Biochemist: The target is an acyl carrier protein from Actinomycetes: MSENPVVRDVDTVNESEVFDGIVSMLAEMLAEFDVDPSEIGRDTEFHDDLEMESIDLVALSGLLRERWGDQVNFAQFIAGMELEQIMHVTVGQLVRFVVDSVNNPSPGGEDQP
The starting antibody Fv, numbered sequentially along each chain, is: VH: EVQLVQSGAEVKKPGASVKVSCKASGYSNTLSFIYWVRQAPGQGLEWIGEIDFFDGYTNFNEKFKSRATLTVDTSTSTAYLELSSLRSEDTAVYYCARRKGFDYWGQGTLVTVSS VL: DIQMTQSPSSLSASVGDRVTITCKASQNISLSLAWFQQKPGKAPKGLIYSGTKLQSGVPSRFSGSGSGTDFTLTISSLQPEDFATYYCQQRHSGYITFGQGTKVEIK

Structural biologist: Every structure and binding effect here is computed rather than measured.

Biochemist: The first step combines heavy S28T, heavy R99G and light L31S. What happens?

Structural biologist: The modelled interaction gets weaker, with no reliable pose. Heavy Arg99 originally forms salt bridges with target Glu45 and Asp49, which glycine cannot do. That is the likeliest cost, since heavy Ser28 only grazes target Glu84 and light Leu31 has no steady contact.

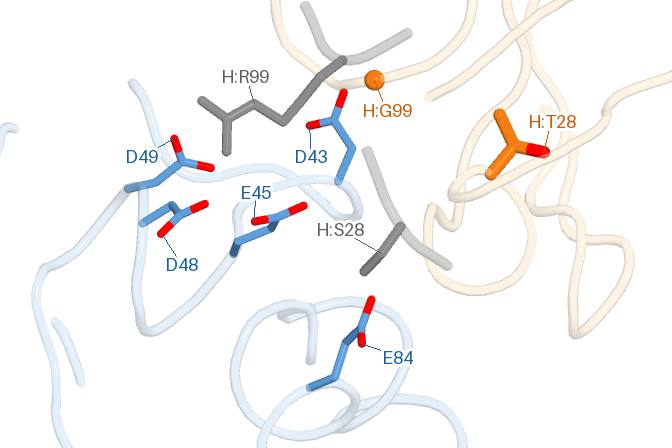
Heavy R99G and S28T near target Glu45, Asp49 and Glu84, with old side chains gray, new ones orange and target residues blue. Here and below, any dashes link polar atoms that lie close in one sampled model; the text counts only contacts that most of the models share.

Biochemist: What about heavy D55Y alone?

Structural biologist: The modelled interaction becomes far weaker, and the antibody cannot be placed confidently. Heavy Asp55 pairs with target Arg96, and a bulky, neutral ring probably cannot replace that charge.

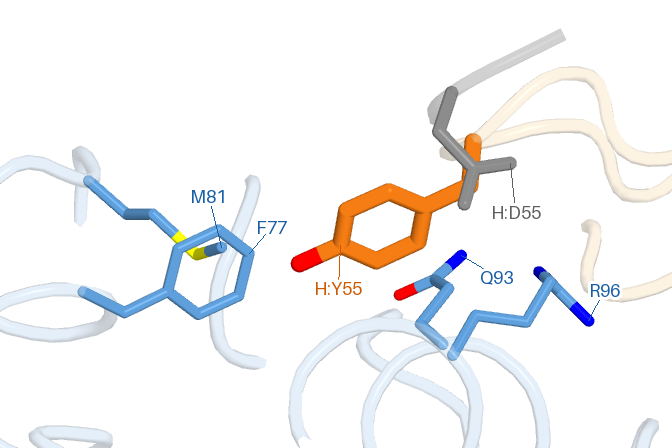
Heavy D55Y, overlaid on the earlier pose, near target Gln93 and Arg96.

Biochemist: And heavy L31T, F54W and K100R?

Structural biologist: They strengthen the modelled interaction and become the baseline. Heavy Lys100 simply rests against target Asp43, whereas arginine adds a salt bridge there and a hydrogen bond to the backbone of target Glu39. The ring at heavy 54 shifts from target Met81 and Gln93 to Gln85, while heavy 31 still lacks a steady partner. Arginine's broad, charged tip plausibly helps, but its share is not isolated.

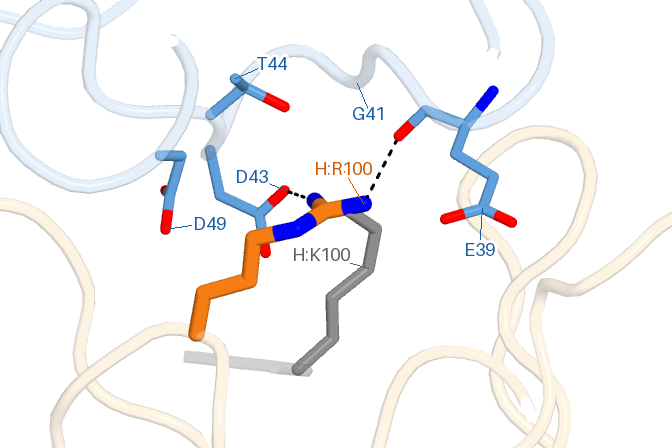
Heavy K100R near target Glu39, Asp43 and Thr44.

Biochemist: How do heavy D52Y, heavy W54T and light S30K fare?

Structural biologist: The predicted interaction is much weaker, with no dependable pose. In the baseline, heavy Asp52 bonds to target Gln93 and Arg96, heavy Trp54 lies against target Gln85, and light Ser30 hydrogen-bonds to target Asp36. Disturbing any of these could be responsible.

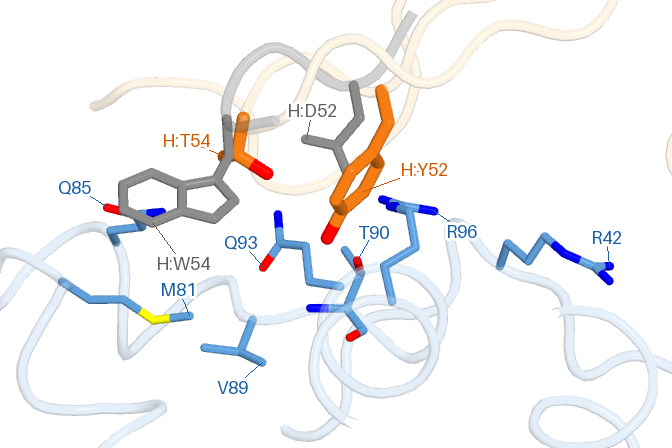
Heavy D52Y and W54T, overlaid on the earlier pose, near target Gln85, Gln93 and Arg96.

Biochemist: What do light L31K and H92M do?

Structural biologist: The modelled interaction gets stronger, so both stay. Light Leu31 and His92 only brush the target. Now light Lys31 forms a salt bridge with target Asp34, its backbone bonds to target Glu39, and light Met92 settles against target Ser38. Positive charge seems to suit this acidic stretch.

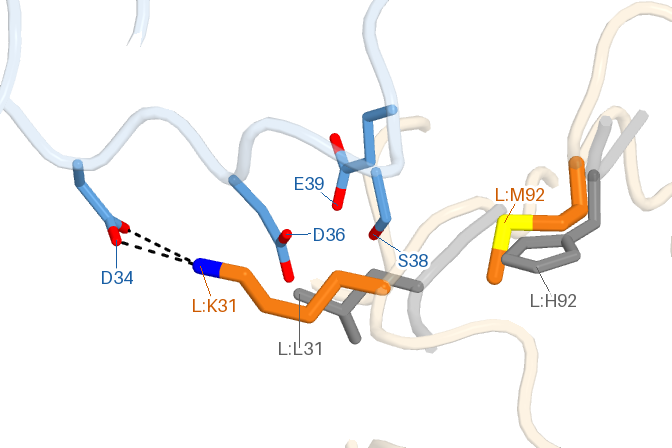
Light L31K and H92M near target Asp34, Ser38 and Glu39.

Biochemist: And heavy S32R, R99D and R100K?

Structural biologist: The modelled interaction weakens sharply, leaving the pose uncertain. Heavy Arg99 pairs with target Asp48 in the baseline, so aspartate probably brings repulsion. Also at risk are heavy Arg100's salt bridge to target Asp43 and heavy Ser32's hydrogen bonds to target Gln93 and the His88 backbone.

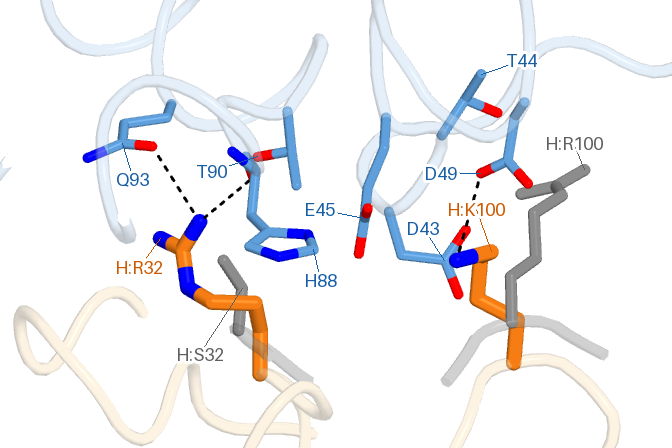
Heavy R100K and S32R near target Asp43, His88 and Gln93.

Biochemist: What comes of heavy F33Y, W54D and D55Y?

Structural biologist: A far weaker modelled interaction, without a trustworthy pose. Heavy Phe33 normally covers target Arg42, Asp43 and Thr90, and heavy Trp54 meets target Gln85. Changing them may hurt, but D55Y, which removes a partner for target Arg96, is already very costly alone.

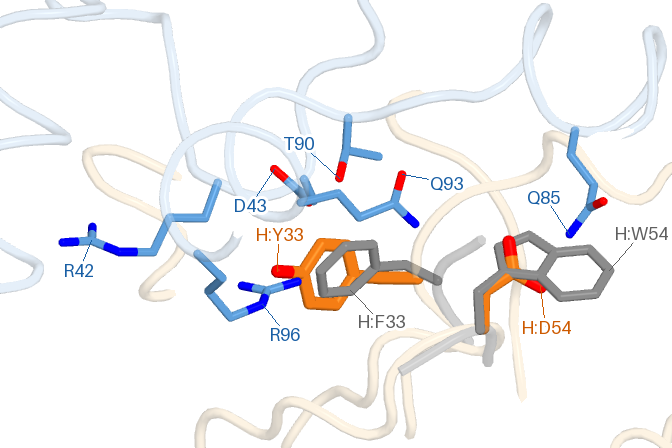
Heavy F33Y and W54D, overlaid on the earlier pose, near target Arg42, Gln85 and Thr90.

Biochemist: How about heavy F33V, heavy D52S and light S50P?

Structural biologist: The predicted interaction gets much weaker, and no clear pose emerges. Valine offers less surface than heavy Phe33, serine lacks heavy Asp52's charge for target Arg96, and proline has no hydroxyl to mimic light Ser50, which bonds to target Glu39. Their effects cannot be separated.

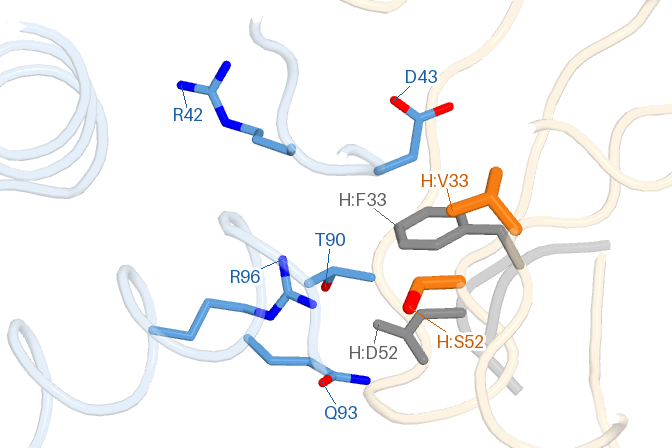
Heavy F33V and D52S, overlaid on the earlier pose, near target Asp43, Thr90 and Arg96.

Biochemist: Then heavy R99G, heavy R100K and light K31L?

Structural biologist: They greatly weaken the modelled interaction. Heavy Gly99 loses the salt bridge to target Asp48, and light Leu31 the one to target Asp34. Heavy Lys100 keeps hydrogen bonds to target Glu39 and Thr44, but no longer bridges to Asp43. The lost charge pairs apparently outweigh a new bond from heavy Thr30's backbone to target His88.

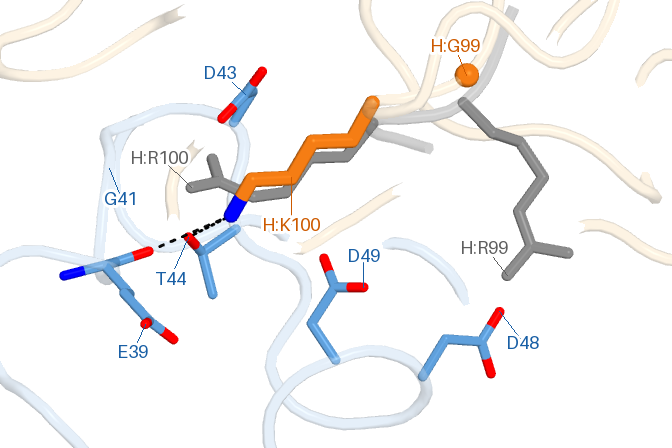
Heavy R100K and R99G near target Asp43, Thr44 and Asp48.

Biochemist: What about heavy S28T with light M92I and S93N?

Structural biologist: The modelled interaction strengthens, making this the baseline. Light Ile92 sits against target Ser38 as methionine does, and the other two positions have no steady contact before or after. The benefit may be indirect, since heavy Arg99 gains a salt bridge to target Glu45 and packing against Asp48.

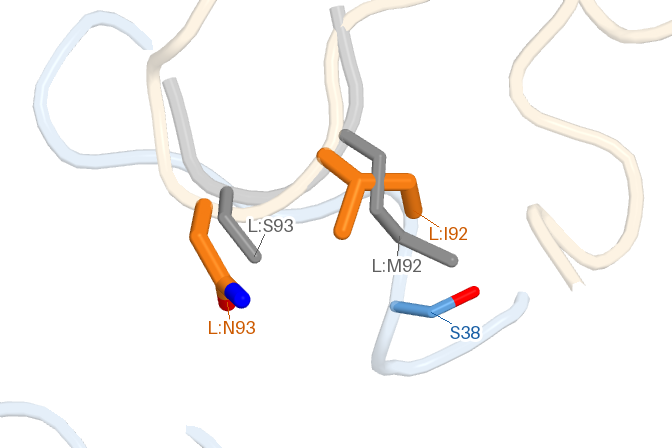
Light M92I and S93N near target Ser38.

Biochemist: And heavy S32K, heavy G101H and light G51A?

Structural biologist: The modelled interaction is far weaker. Heavy Lys32 presses against target Thr90 and Gln93 without serine's hydrogen bonds, while heavy Phe33 and Asp52 lose hold of those same residues, suggesting crowding. New contacts, including a bond from the previously unengaged heavy 101 to target Asp49, do not compensate. Light 51 stays out of contact.

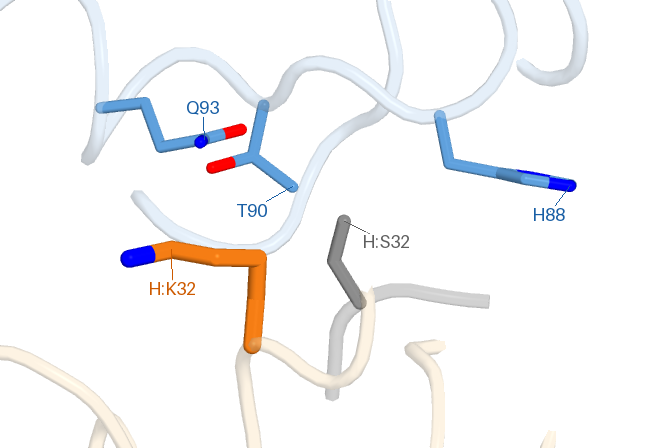
Heavy S32K near target His88, Thr90 and Gln93.

Biochemist: What does heavy S32K do by itself?

Structural biologist: It too makes the modelled interaction much weaker, now without a reliable pose. This mutation alone is enough, probably because a long side chain fits poorly where serine bonds to target His88 and Gln93.

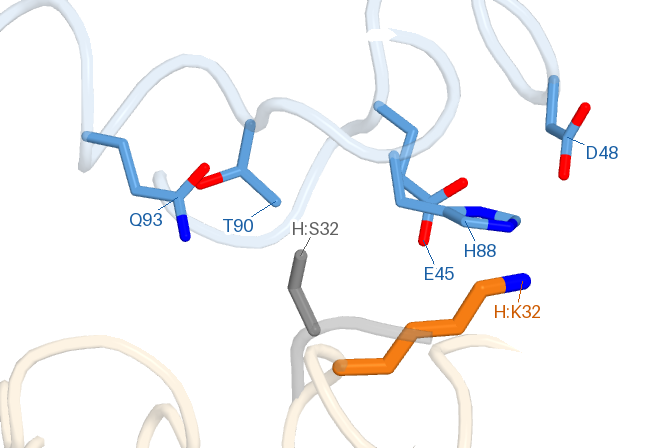
Heavy S32K near target Glu45, His88 and Gln93.

Biochemist: And heavy S32W, heavy D52N and light S32K?

Structural biologist: The predicted interaction weakens greatly, and placement is uncertain. Tryptophan adds bulk at heavy 32, consistent with crowding, while asparagine removes heavy Asp52's charge opposite target Arg96. Light Ser32 only skims target Glu39, so lysine's role there is unclear.

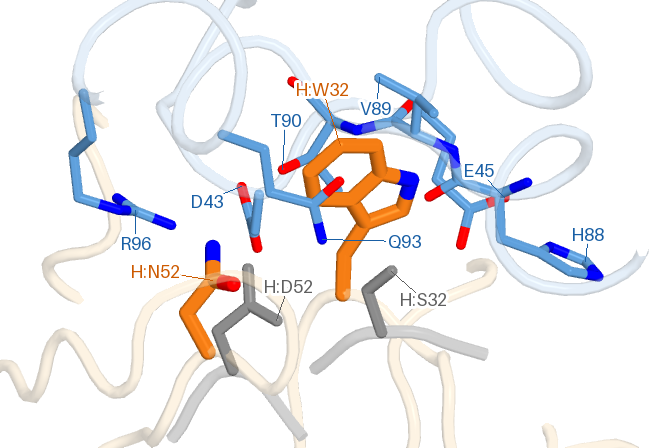
Heavy S32W and D52N, overlaid on the earlier pose, near target His88, Gln93 and Arg96.

Biochemist: What follows from heavy N29F with light R91Q and Y95R?

Structural biologist: A stronger modelled interaction, and all three are kept. Light 91 trades its salt bridge with target Asp43 for a hydrogen bond, while heavy 29 and light 95 remain without steady contacts. Elsewhere, heavy Thr28 bonds to target Glu84, light Lys31 pairs with target Glu39, and heavy Glu50 no longer sits close to the like-charged target Asp43. These shifts may outweigh contacts lost at target Thr90 and Gln93.

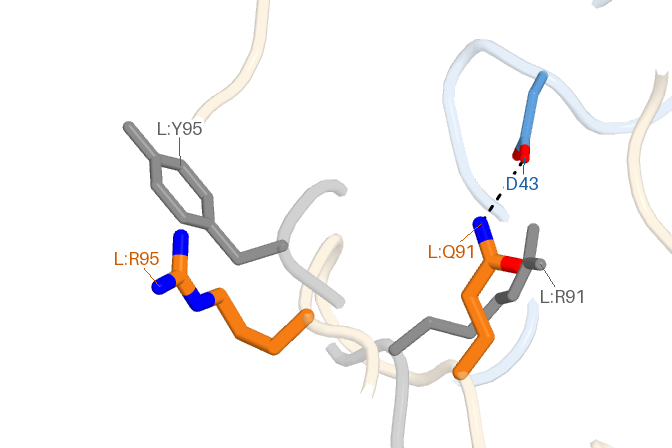
Light R91Q and Y95R near target Asp43.

Biochemist: How does heavy F53P fare?

Structural biologist: The modelled interaction gets stronger, and proline joins the baseline. Neither residue steadily touches the target, so proline may act by reshaping the neighbouring loops. Heavy Thr30 gains hydrogen bonds to target Gln85 and heavy Thr31 meets target Glu84, though some contacts disappear, including heavy Phe33's with target Arg42.

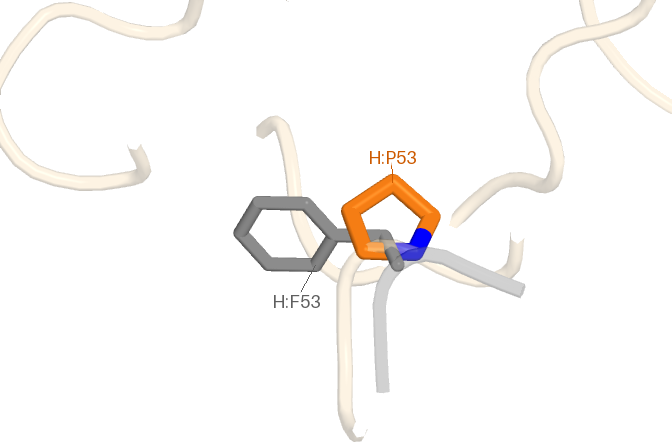
Heavy F53P, with no target residue close enough to draw.

Biochemist: What about heavy Y35P with light S32I?

Structural biologist: The modelled interaction turns far weaker, with no settled pose. Heavy Tyr35 rests against target Asp43 and hydrogen-bonds to it, whereas proline lacks that hydroxyl and may distort the backbone. Light Ser32 sits against target Glu39, where bulkier isoleucine may fit poorly. Either mutation could be responsible.

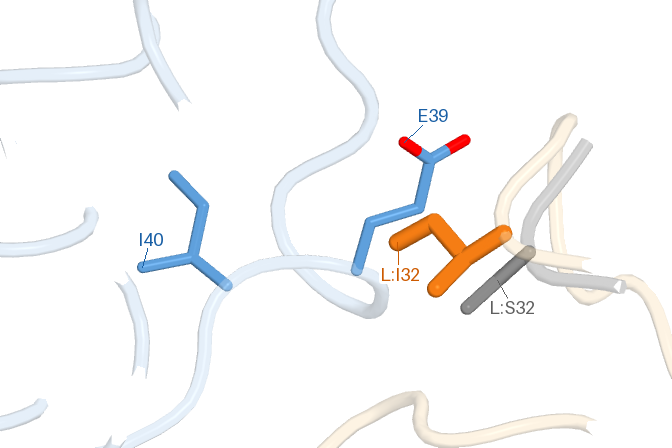
Light S32I, overlaid on the earlier pose, near target Glu39 and Ile40.

Biochemist: And heavy T31L?

Structural biologist: That weakens the modelled interaction, so threonine stays. Both residues lie against target Glu84, Gln85 and His88, but with leucine, heavy Thr30 and Trp54 lose their contacts with target Gln85. The larger side chain may displace its neighbours.

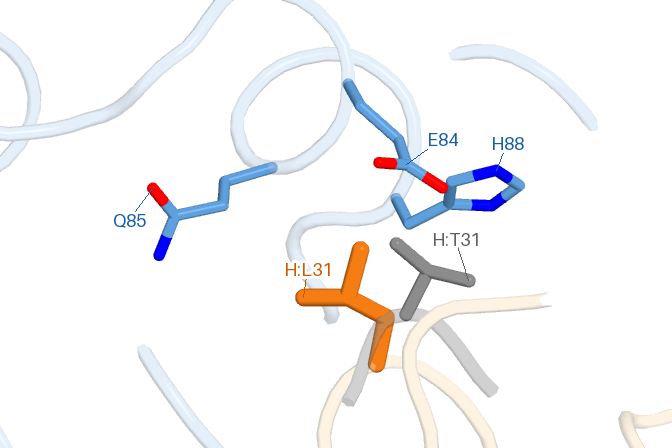
Heavy T31L near target Glu84, Gln85 and His88.

Biochemist: Which design comes out best overall?

Structural biologist: The baseline reached with heavy F53P. Its modelled interaction is far stronger than the starting design's, and its interface is confidently predicted. Its sequence is: VH: EVQLVQSGAEVKKPGASVKVSCKASGYTFTTSFIYWVRQAPGQGLEWIGEIDPWDGYTNFNEKFKSRATLTVDTSTSTAYLELSSLRSEDTAVYYCARRRGFDYWGQGTLVTVSS VL: DIQMTQSPSSLSASVGDRVTITCKASQNISKSLAWFQQKPGKAPKGLIYSGTKLQSGVPSRFSGSGSGTDFTLTISSLQPEDFATYYCQQQINGRITFGQGTKVEIK

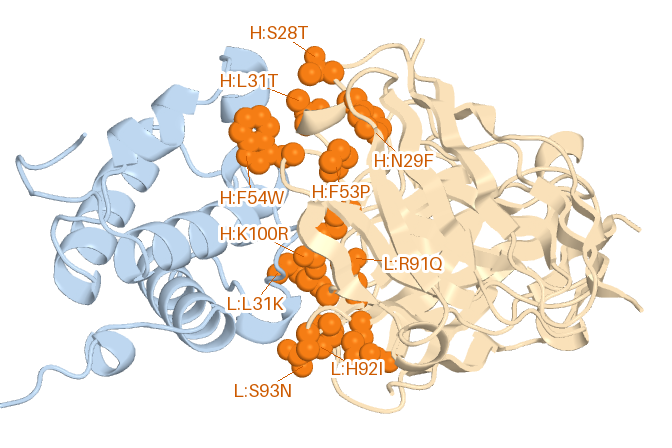
The whole final complex, with the target pale blue, the binder pale orange and side chains that differ from the start as orange spheres.

Biochemist: So what does this target want from a binder?

Structural biologist: The predictions favor positive charge along its acidic stretch: heavy Arg99 for target Glu45 and Asp48, heavy Arg100 for target Asp43, and light Lys31 for target Glu39. Heavy Phe33, heavy Tyr35 and light Gln91 add aromatic packing and hydrogen bonds around target Asp43, while light Ile92 covers target Ser38. Target Arg96 calls for negative charge, supplied by heavy Asp52 and Asp55. Near target Glu84 and Gln85, the models favor threonines at heavy 28, 30 and 31 and tryptophan at heavy 54, with heavy Pro53 apparently helping indirectly. They argue against removing those salt bridges, enlarging heavy 31 or 32, or shrinking the contacting aromatic residues, though much of that evidence comes from combined mutations.